Side-chain substitutions in a minibinder against a bacterial nucleotidyl transferase domain

The target is a bacterial protein containing a polymerase nucleotidyl transferase domain. Its site combines an aromatic helical face with neighbouring strands and loops that carry several acidic side chains. The binder, a 76-residue miniprotein, meets it with three strands and nearby loops.

Target sequence: MALSKDEVIRIANAFLETIRDKQNVRQAYLFGSFAKGTAKPYGDVDLAIVLASSDSSEESPFDESFRIFHEAQEYNSLLEVVCFRQEEFDQDGGAIVKKIKQEGIRLI

Starting binder sequence: PLRIRIYIRISPEPAAERRPYYDDKNRRRFQFYANLGGGRVVKVYVFVEADDDDDDDDDVARRAREVFDVILLLLQ

Here is the predicted structure of the unmutated complex.
Amino acid sequence: MALSKDEVIRIANAFLETIRDKQNVRQAYLFGSFAKGTAKPYGDVDLAIVLASSDSSEESPFDESFRIFHEAQEYNSLLEVVCFRQEEFDQDGGAIVKKIKQEGIRLI
Amino acid sequence: PLRIRIYIRISPEPAAERRPYYDDKNRRRFQFYANLGGGRVVKVYVFVEADDDDDDDDDVARRAREVFDVILLLLQ
């Protein structure tokens, strides 16, 4: 009944393919319990998406993050996406960025 | 002024620990669970855009909780 790590990776990759035409995705990571192998049945799939920075975008980073989160939830309600712009991810972005870099499975 | 976005969905699981996510200081996400009775649980995500210069984590979390409390009343 619980999804395997391979199934989770397939779901995440499939979602990433739905947005790659419209988003400049630079990196993506699976993190959290599935990446660590401690996932429970029906546990959330934590997906980090690192987007190219765009000075010409009219969409704020806040609206961009919400829109992509919403699209992921509609694609598969297990997907919990967090988004970063490249410069945020390259800086010491706090505990979550450190966790992703230390424990994440790189998908892109 | 803080911007807030809300997303609500049916949850198959009981309440989980609340954790804010800091994508940067302007984008934070909180999650809450509401037990509506009859075995129905909803998960409520509250996204808060905060000003780096004036906001601390406790104030943003309190505002997210205030928003959730209003949503909970509306769901009853």

All structures and binding effects here are computed, and none is measured. Each design makes its substitutions in the best binder so far, called the current lead, and is compared with it.

1. Aspartate in place of Glu49 is predicted to be harmless. On the binder's third strand, either acid rests against target Phe62, so this contact seems to tolerate a shorter side chain. The starting binder remains the current lead.

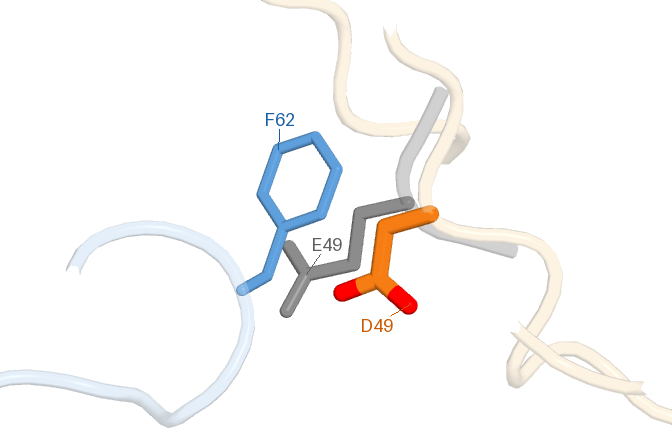
Aspartate in place of Glu49 beside target Phe62, with the old side chain gray, the new one orange and target residues blue. Here and below, any dashes link polar atoms that lie close in one sampled model; the text goes by what most predictions agree on, which may be fewer bonds.

2. Arginine in place of Glu13, leucine in place of Asp23 and glutamine in place of Glu49 are together predicted to stabilize the complex. In the binder's loops, Arg13 keeps the contact with target Tyr42 and adds a salt bridge to Asp44, while Leu23 lies against target Val82 instead of Phe84. Gln49 still meets target Phe62, and binder Arg18 also gains a bridge to Asp44. Matching charge to acid and hydrocarbon to hydrocarbon plausibly helps, although the individual effects cannot be separated. This becomes the current lead.

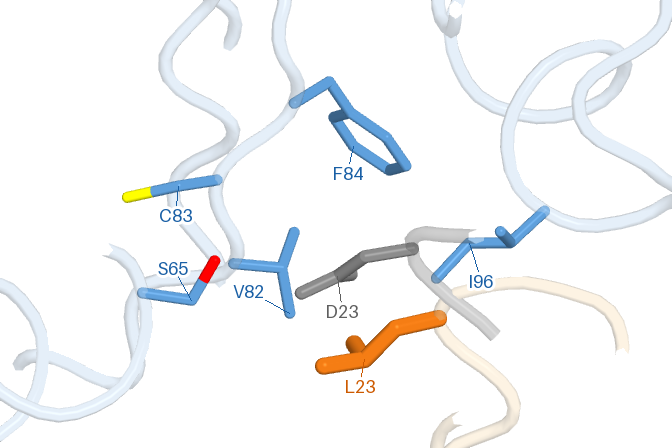
Leucine in place of Asp23, with target Val82, Phe84 and Ile96.

3. Valine in place of Ile6 is predicted to be neutral. Either first-strand residue only grazes target Phe66, so the lost methyl group probably contributes little. The lead is unchanged.

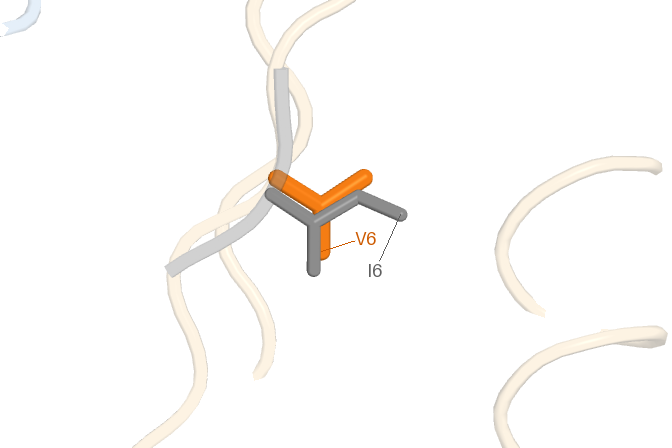
Valine in place of Ile6, with no target residue close enough to draw.

4. Glutamate in place of Tyr7, with arginine in place of Gln31, is predicted to be harmless overall. First-strand Glu7 keeps target Phe69 and His70, hydrogen-bonding to the latter, but loses Phe66, Gln73 and Glu74. Second-strand Arg31 turns a hydrogen bond with target Glu80 into salt bridges with Asp44 and Glu80, while binder Lys43 loses those same bridges. Gains and losses may cancel, and neither substitution is kept.

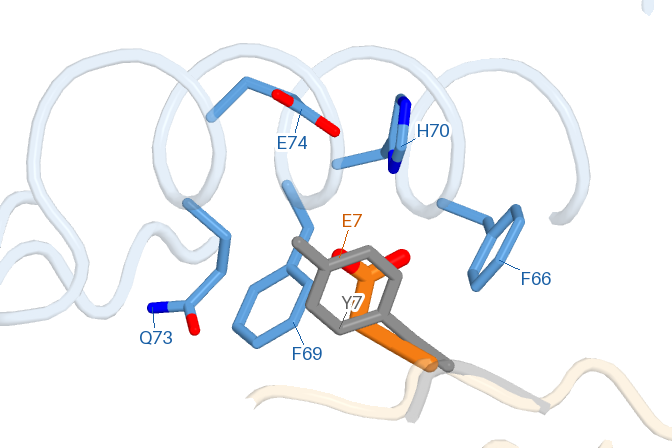
Glutamate in place of Tyr7, with target Phe66, Phe69, His70, Gln73 and Glu74.

5. Arginine in place of Lys43 is predicted to be helpful. Yet the third-strand lysine bridges to target Asp44 and Glu80, whereas the arginine makes no lasting contact. Elsewhere, binder Arg9 gains a salt bridge to target Glu74 and a hydrogen bond to the Gln73 backbone. The benefit may be indirect, as the local contacts do not explain it. This is the new lead.

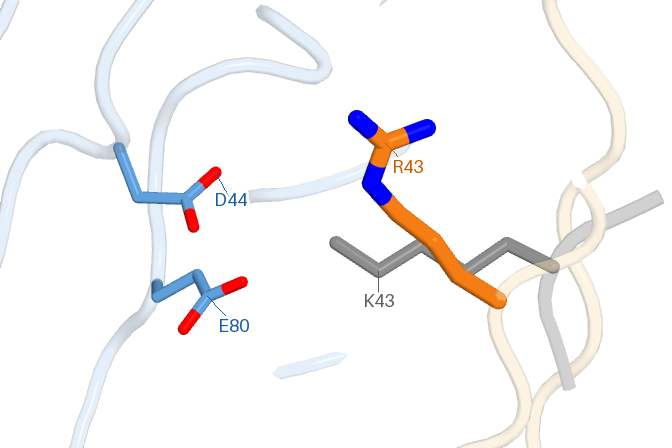
Arginine in place of Lys43, with target Asp44 and Glu80.

6. With valine in place of Ile4 and isoleucine in place of Leu23, the predicted effect is neutral. Binder position 4 remains marginal to target Phe62, while Ile23 touches target Phe84 as well as Val82. Either aliphatic shape seems to suit this patch, and the lead stands.

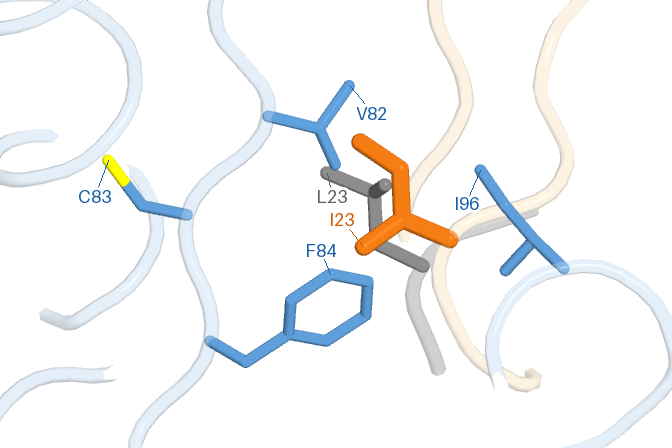
Isoleucine in place of Leu23, with target Val82, Phe84 and Ile96.

7. Histidine in place of Arg9, arginine in place of Tyr33 and glutamine in place of Phe47 are predicted to destabilize the complex severely. No reliable binding arrangement emerges. In the lead, Arg9 engages target Gln73, Glu74 and Ser77, Phe47 sits against target Phe62, Phe66 and Phe69, and Tyr33 has no persistent partner. Lost charge pairing or aromatic packing could each be responsible, and the design is set aside.

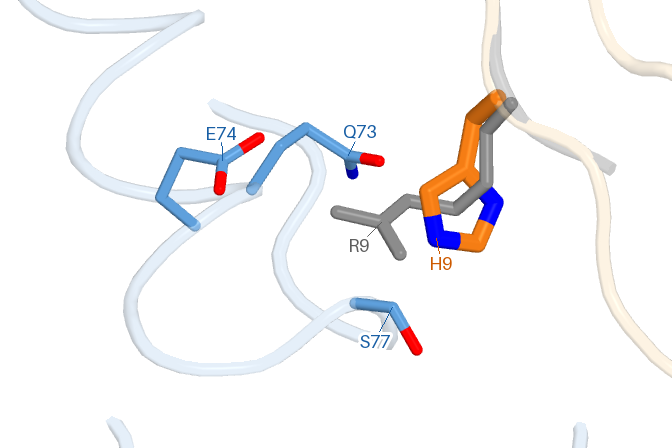
Histidine in place of Arg9, overlaid on the earlier design's pose, with target Gln73, Glu74 and Ser77.

8. Isoleucine in place of Arg18 is predicted to be harmful. The loop arginine forms salt bridges with target Asp44, Asp46 and Glu80, whereas isoleucine finds no steady partner. This acidic cluster appears to need a long, positive side chain, and Arg18 stays.

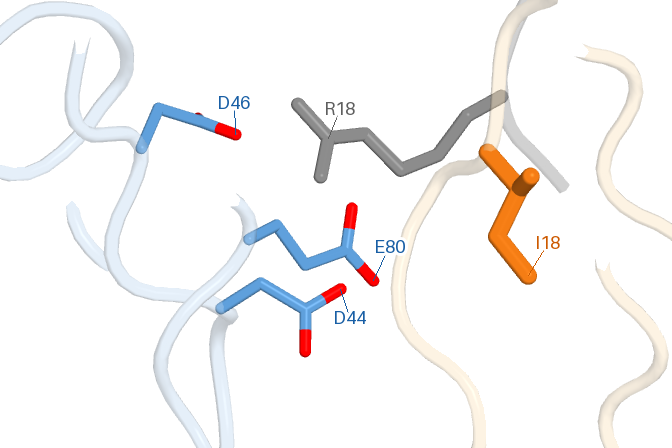
Isoleucine in place of Arg18, with target Asp44, Asp46 and Glu80.

9. Valine in place of Phe47 is predicted to be very harmful. The binder can no longer be placed with confidence. Valine is hydrophobic but probably too small to span target Phe62, Phe66 and Phe69 as the third-strand ring does. Phe47 is retained, and its loss may also account for design 7.

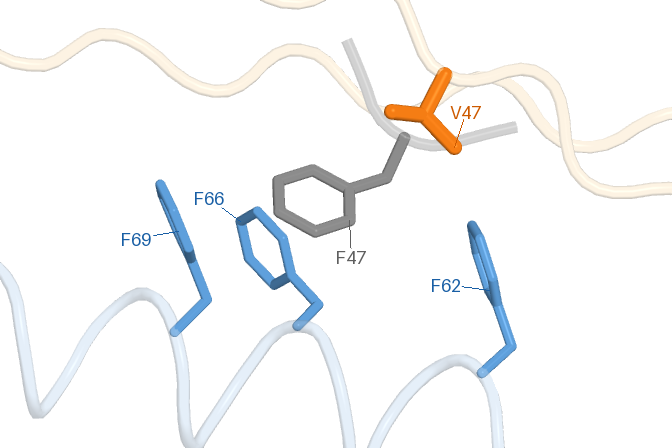
Valine in place of Phe47, overlaid on the earlier design's pose, with target Phe62, Phe66 and Phe69.

10. Phenylalanine in place of Ile4, arginine in place of Tyr45 and tyrosine in place of Phe47 are predicted to destabilize the complex greatly. The modelled placement is again uncertain. In the lead, Tyr45 lies against target Phe69 and hydrogen-bonds to Glu80. Removing that ring, adding a hydroxyl among the target's phenylalanines, or enlarging peripheral position 4 could each contribute. None is adopted.

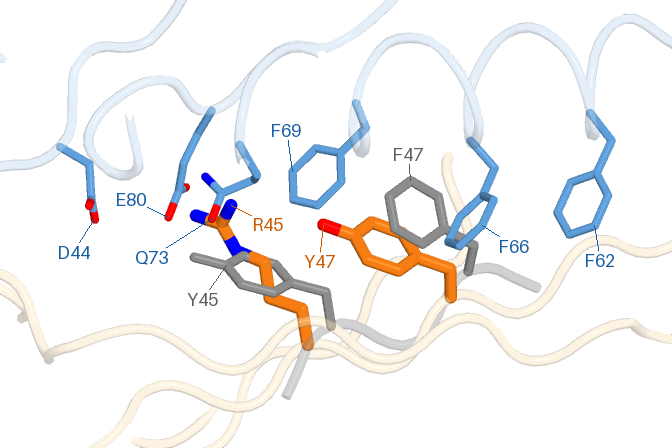
Tyrosine in place of Phe47 and arginine in place of Tyr45, overlaid on the earlier design's pose, with target Phe62, Phe66, Phe69 and Glu80.

11. Leucine in place of Arg27, with asparagine in place of Val48, is predicted to be harmful. Second-strand Leu27 still touches target Phe62 but loses the hydrogen bond to Ser65 and the salt bridge to Glu88. Position 48 only skims target Phe62 either way, although asparagine may suit the binder's strand less well. The lead holds.

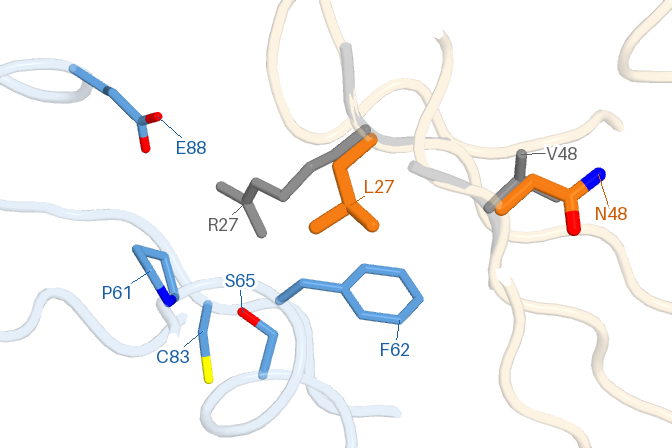
Leucine in place of Arg27 and asparagine in place of Val48, with target Phe62, Ser65 and Glu88.

12. Tryptophan in place of Tyr7 is predicted to be harmless. The larger ring adds target Phe66 and hydrogen-bonds to Gln73 instead of Glu74. However, binder Arg9 loses its bridge to Glu74 and Arg13 its packing with target Tyr42, perhaps offsetting the gain. Tryptophan is not kept.

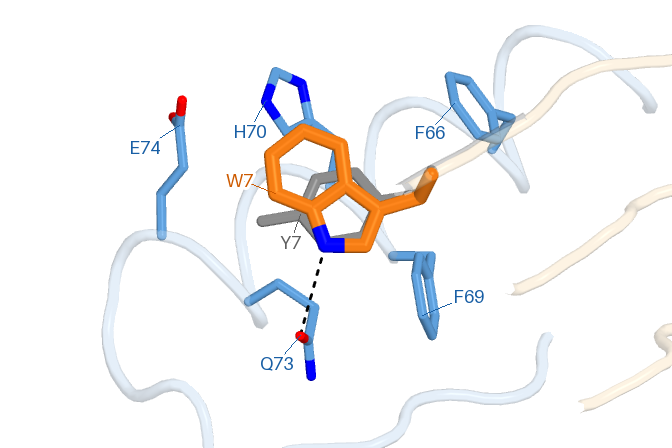
Tryptophan in place of Tyr7, with target Phe66, Phe69, His70, Gln73 and Glu74.

13. Valine in place of Arg3, lysine in place of Arg18 and lysine in place of Asp24 are together predicted to be neutral. Val3 preserves the contact with target Phe62. Lys18 bridges to target Asp44 and Glu80, though not Asp46, and loop residue Lys24 removes a like-charge approach to target Glu88. Retaining a positive charge at 18 may be what limits the cost. The lead is unchanged.

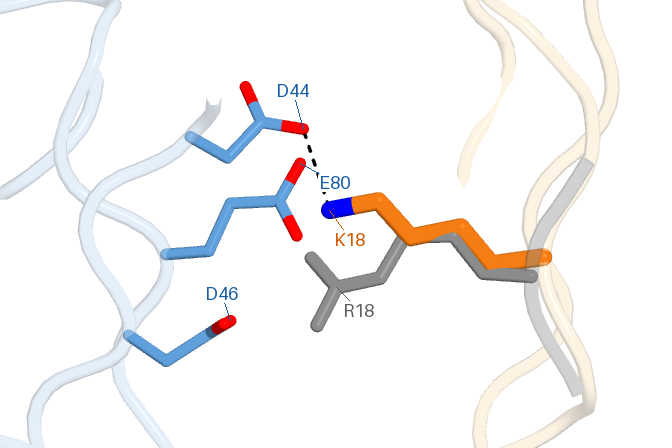
Lysine in place of Arg18, with target Asp44, Asp46 and Glu80.

14. Methionine in place of Arg18, valine in place of Arg27 and lysine in place of Arg29 are predicted to destabilize the complex. Met18 loses the target's acidic cluster, and Val27 keeps only target Phe62. Second-strand Lys29 preserves the contacts with target Phe69, Glu80 and the Val81 backbone, so the two lost charges are the likelier cause. The design is dropped.

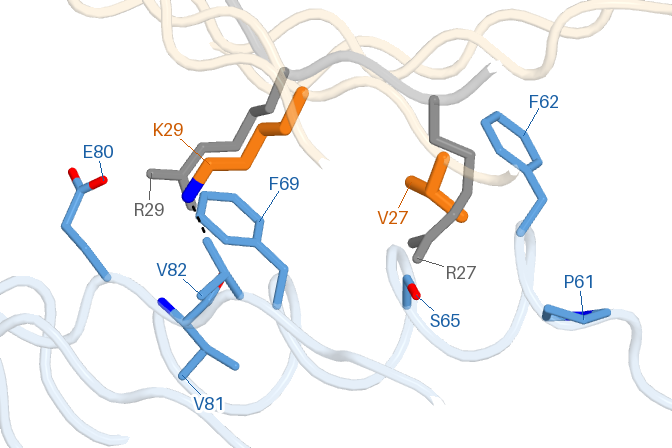
Lysine in place of Arg29 and valine in place of Arg27, with target Phe62, Ser65, Phe69, Glu80 and Val81.

15. Glutamate in place of Tyr7, with glycine in place of Asp24, is predicted to be helpful. Glu7 hydrogen-bonds to target His70 but loses Gln73 and brings a like charge near Glu74. Gly24 removes the charge close to target Glu88 and may let the loop relax. Binder Tyr21 gains target Phe31, while Arg9 trades its hydrogen bonds to Gln73 for packing. Relieved repulsion at 24 is a plausible explanation, but neither substitution is tested alone. This becomes the current lead.

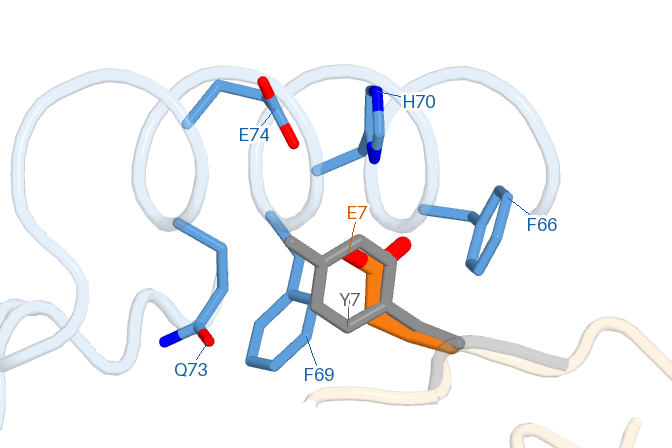
Glutamate in place of Tyr7, with target Phe69, His70, Gln73 and Glu74.

16. Glutamate in place of Pro14, glycine in place of Lys25 and isoleucine in place of Val48 are predicted to be strongly harmful. No dependable complex is modelled. Of the three, only Pro14 has a firm contact in the lead, with target Tyr42, so contacts explain little. Losing a proline and gaining a glycine may loosen the binder's loops. The lead stands.

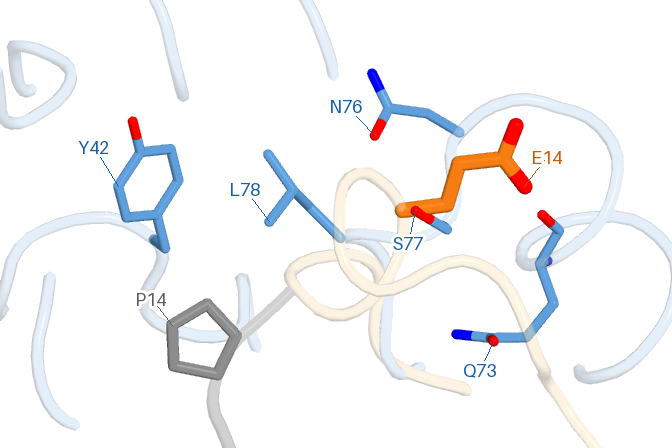
Glutamate in place of Pro14, overlaid on the earlier design's pose, with target Tyr42, Ser77 and Leu78.

17. Arginine in place of Ile4, aspartate in place of Arg27 and leucine in place of Arg29 are predicted to destabilize the complex markedly. The binding arrangement becomes uncertain. Asp27 would bring an acid toward target Glu88, and Leu29 cannot pair with target Glu80 or donate a side-chain hydrogen bond to the Val81 backbone. Arg4 might also disturb the binder's fold. None is retained.

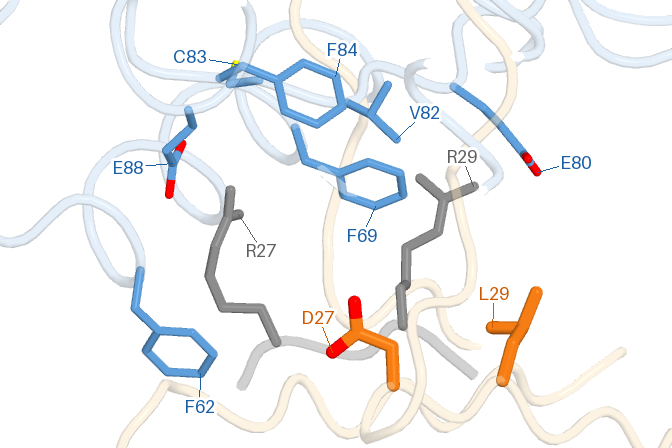
Aspartate in place of Arg27 and leucine in place of Arg29, overlaid on the earlier design's pose, with target Phe62, Phe69, Glu80 and Glu88.

The best design overall is design 15, which accumulates Glu7, Arg13, Leu23, Gly24, Arg43 and Gln49. It is predicted to form a far more stable complex than the starting binder, with a confidently modelled interface.

Final binder sequence: PLRIRIEIRISPRPAAERRPYYLGKNRRRFQFYANLGGGRVVRVYVFVQADDDDDDDDDVARRAREVFDVILLLLQ

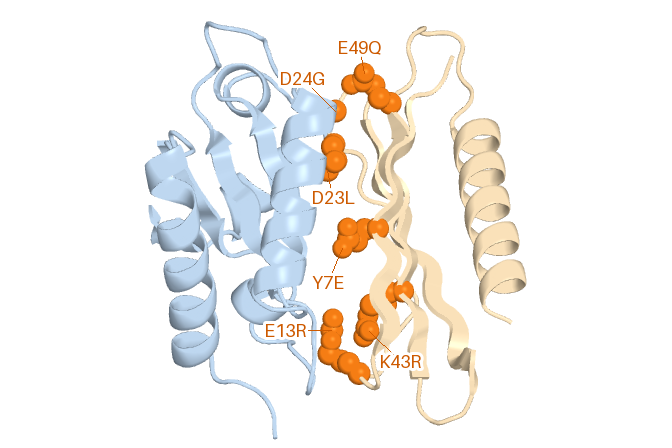
The whole final complex, with the target pale blue, the binder pale orange and side chains that differ from the start as orange spheres.

For this target, the predictions favor a hydrophobic centre bordered by positive charges. Single substitutions give the clearest support to binder Phe47, across the target's three helical phenylalanines, and to Arg18, at the cluster of Asp44, Asp46 and Glu80. Combined substitutions suggest keeping Tyr45 against target Phe69, long basic side chains at binder positions 13, 27 and 29 facing target Asp44, Glu88 and Glu80, and an aliphatic residue at 23 against target Val82. Arginine is preferred to lysine at 43, for unclear reasons, while positions 6, 7 and 49 tolerate some variation. The predictions argue against shrinking Phe47, replacing the basic residues at 18 and 27 with hydrophobic ones and, more tentatively, placing acids near target Glu88.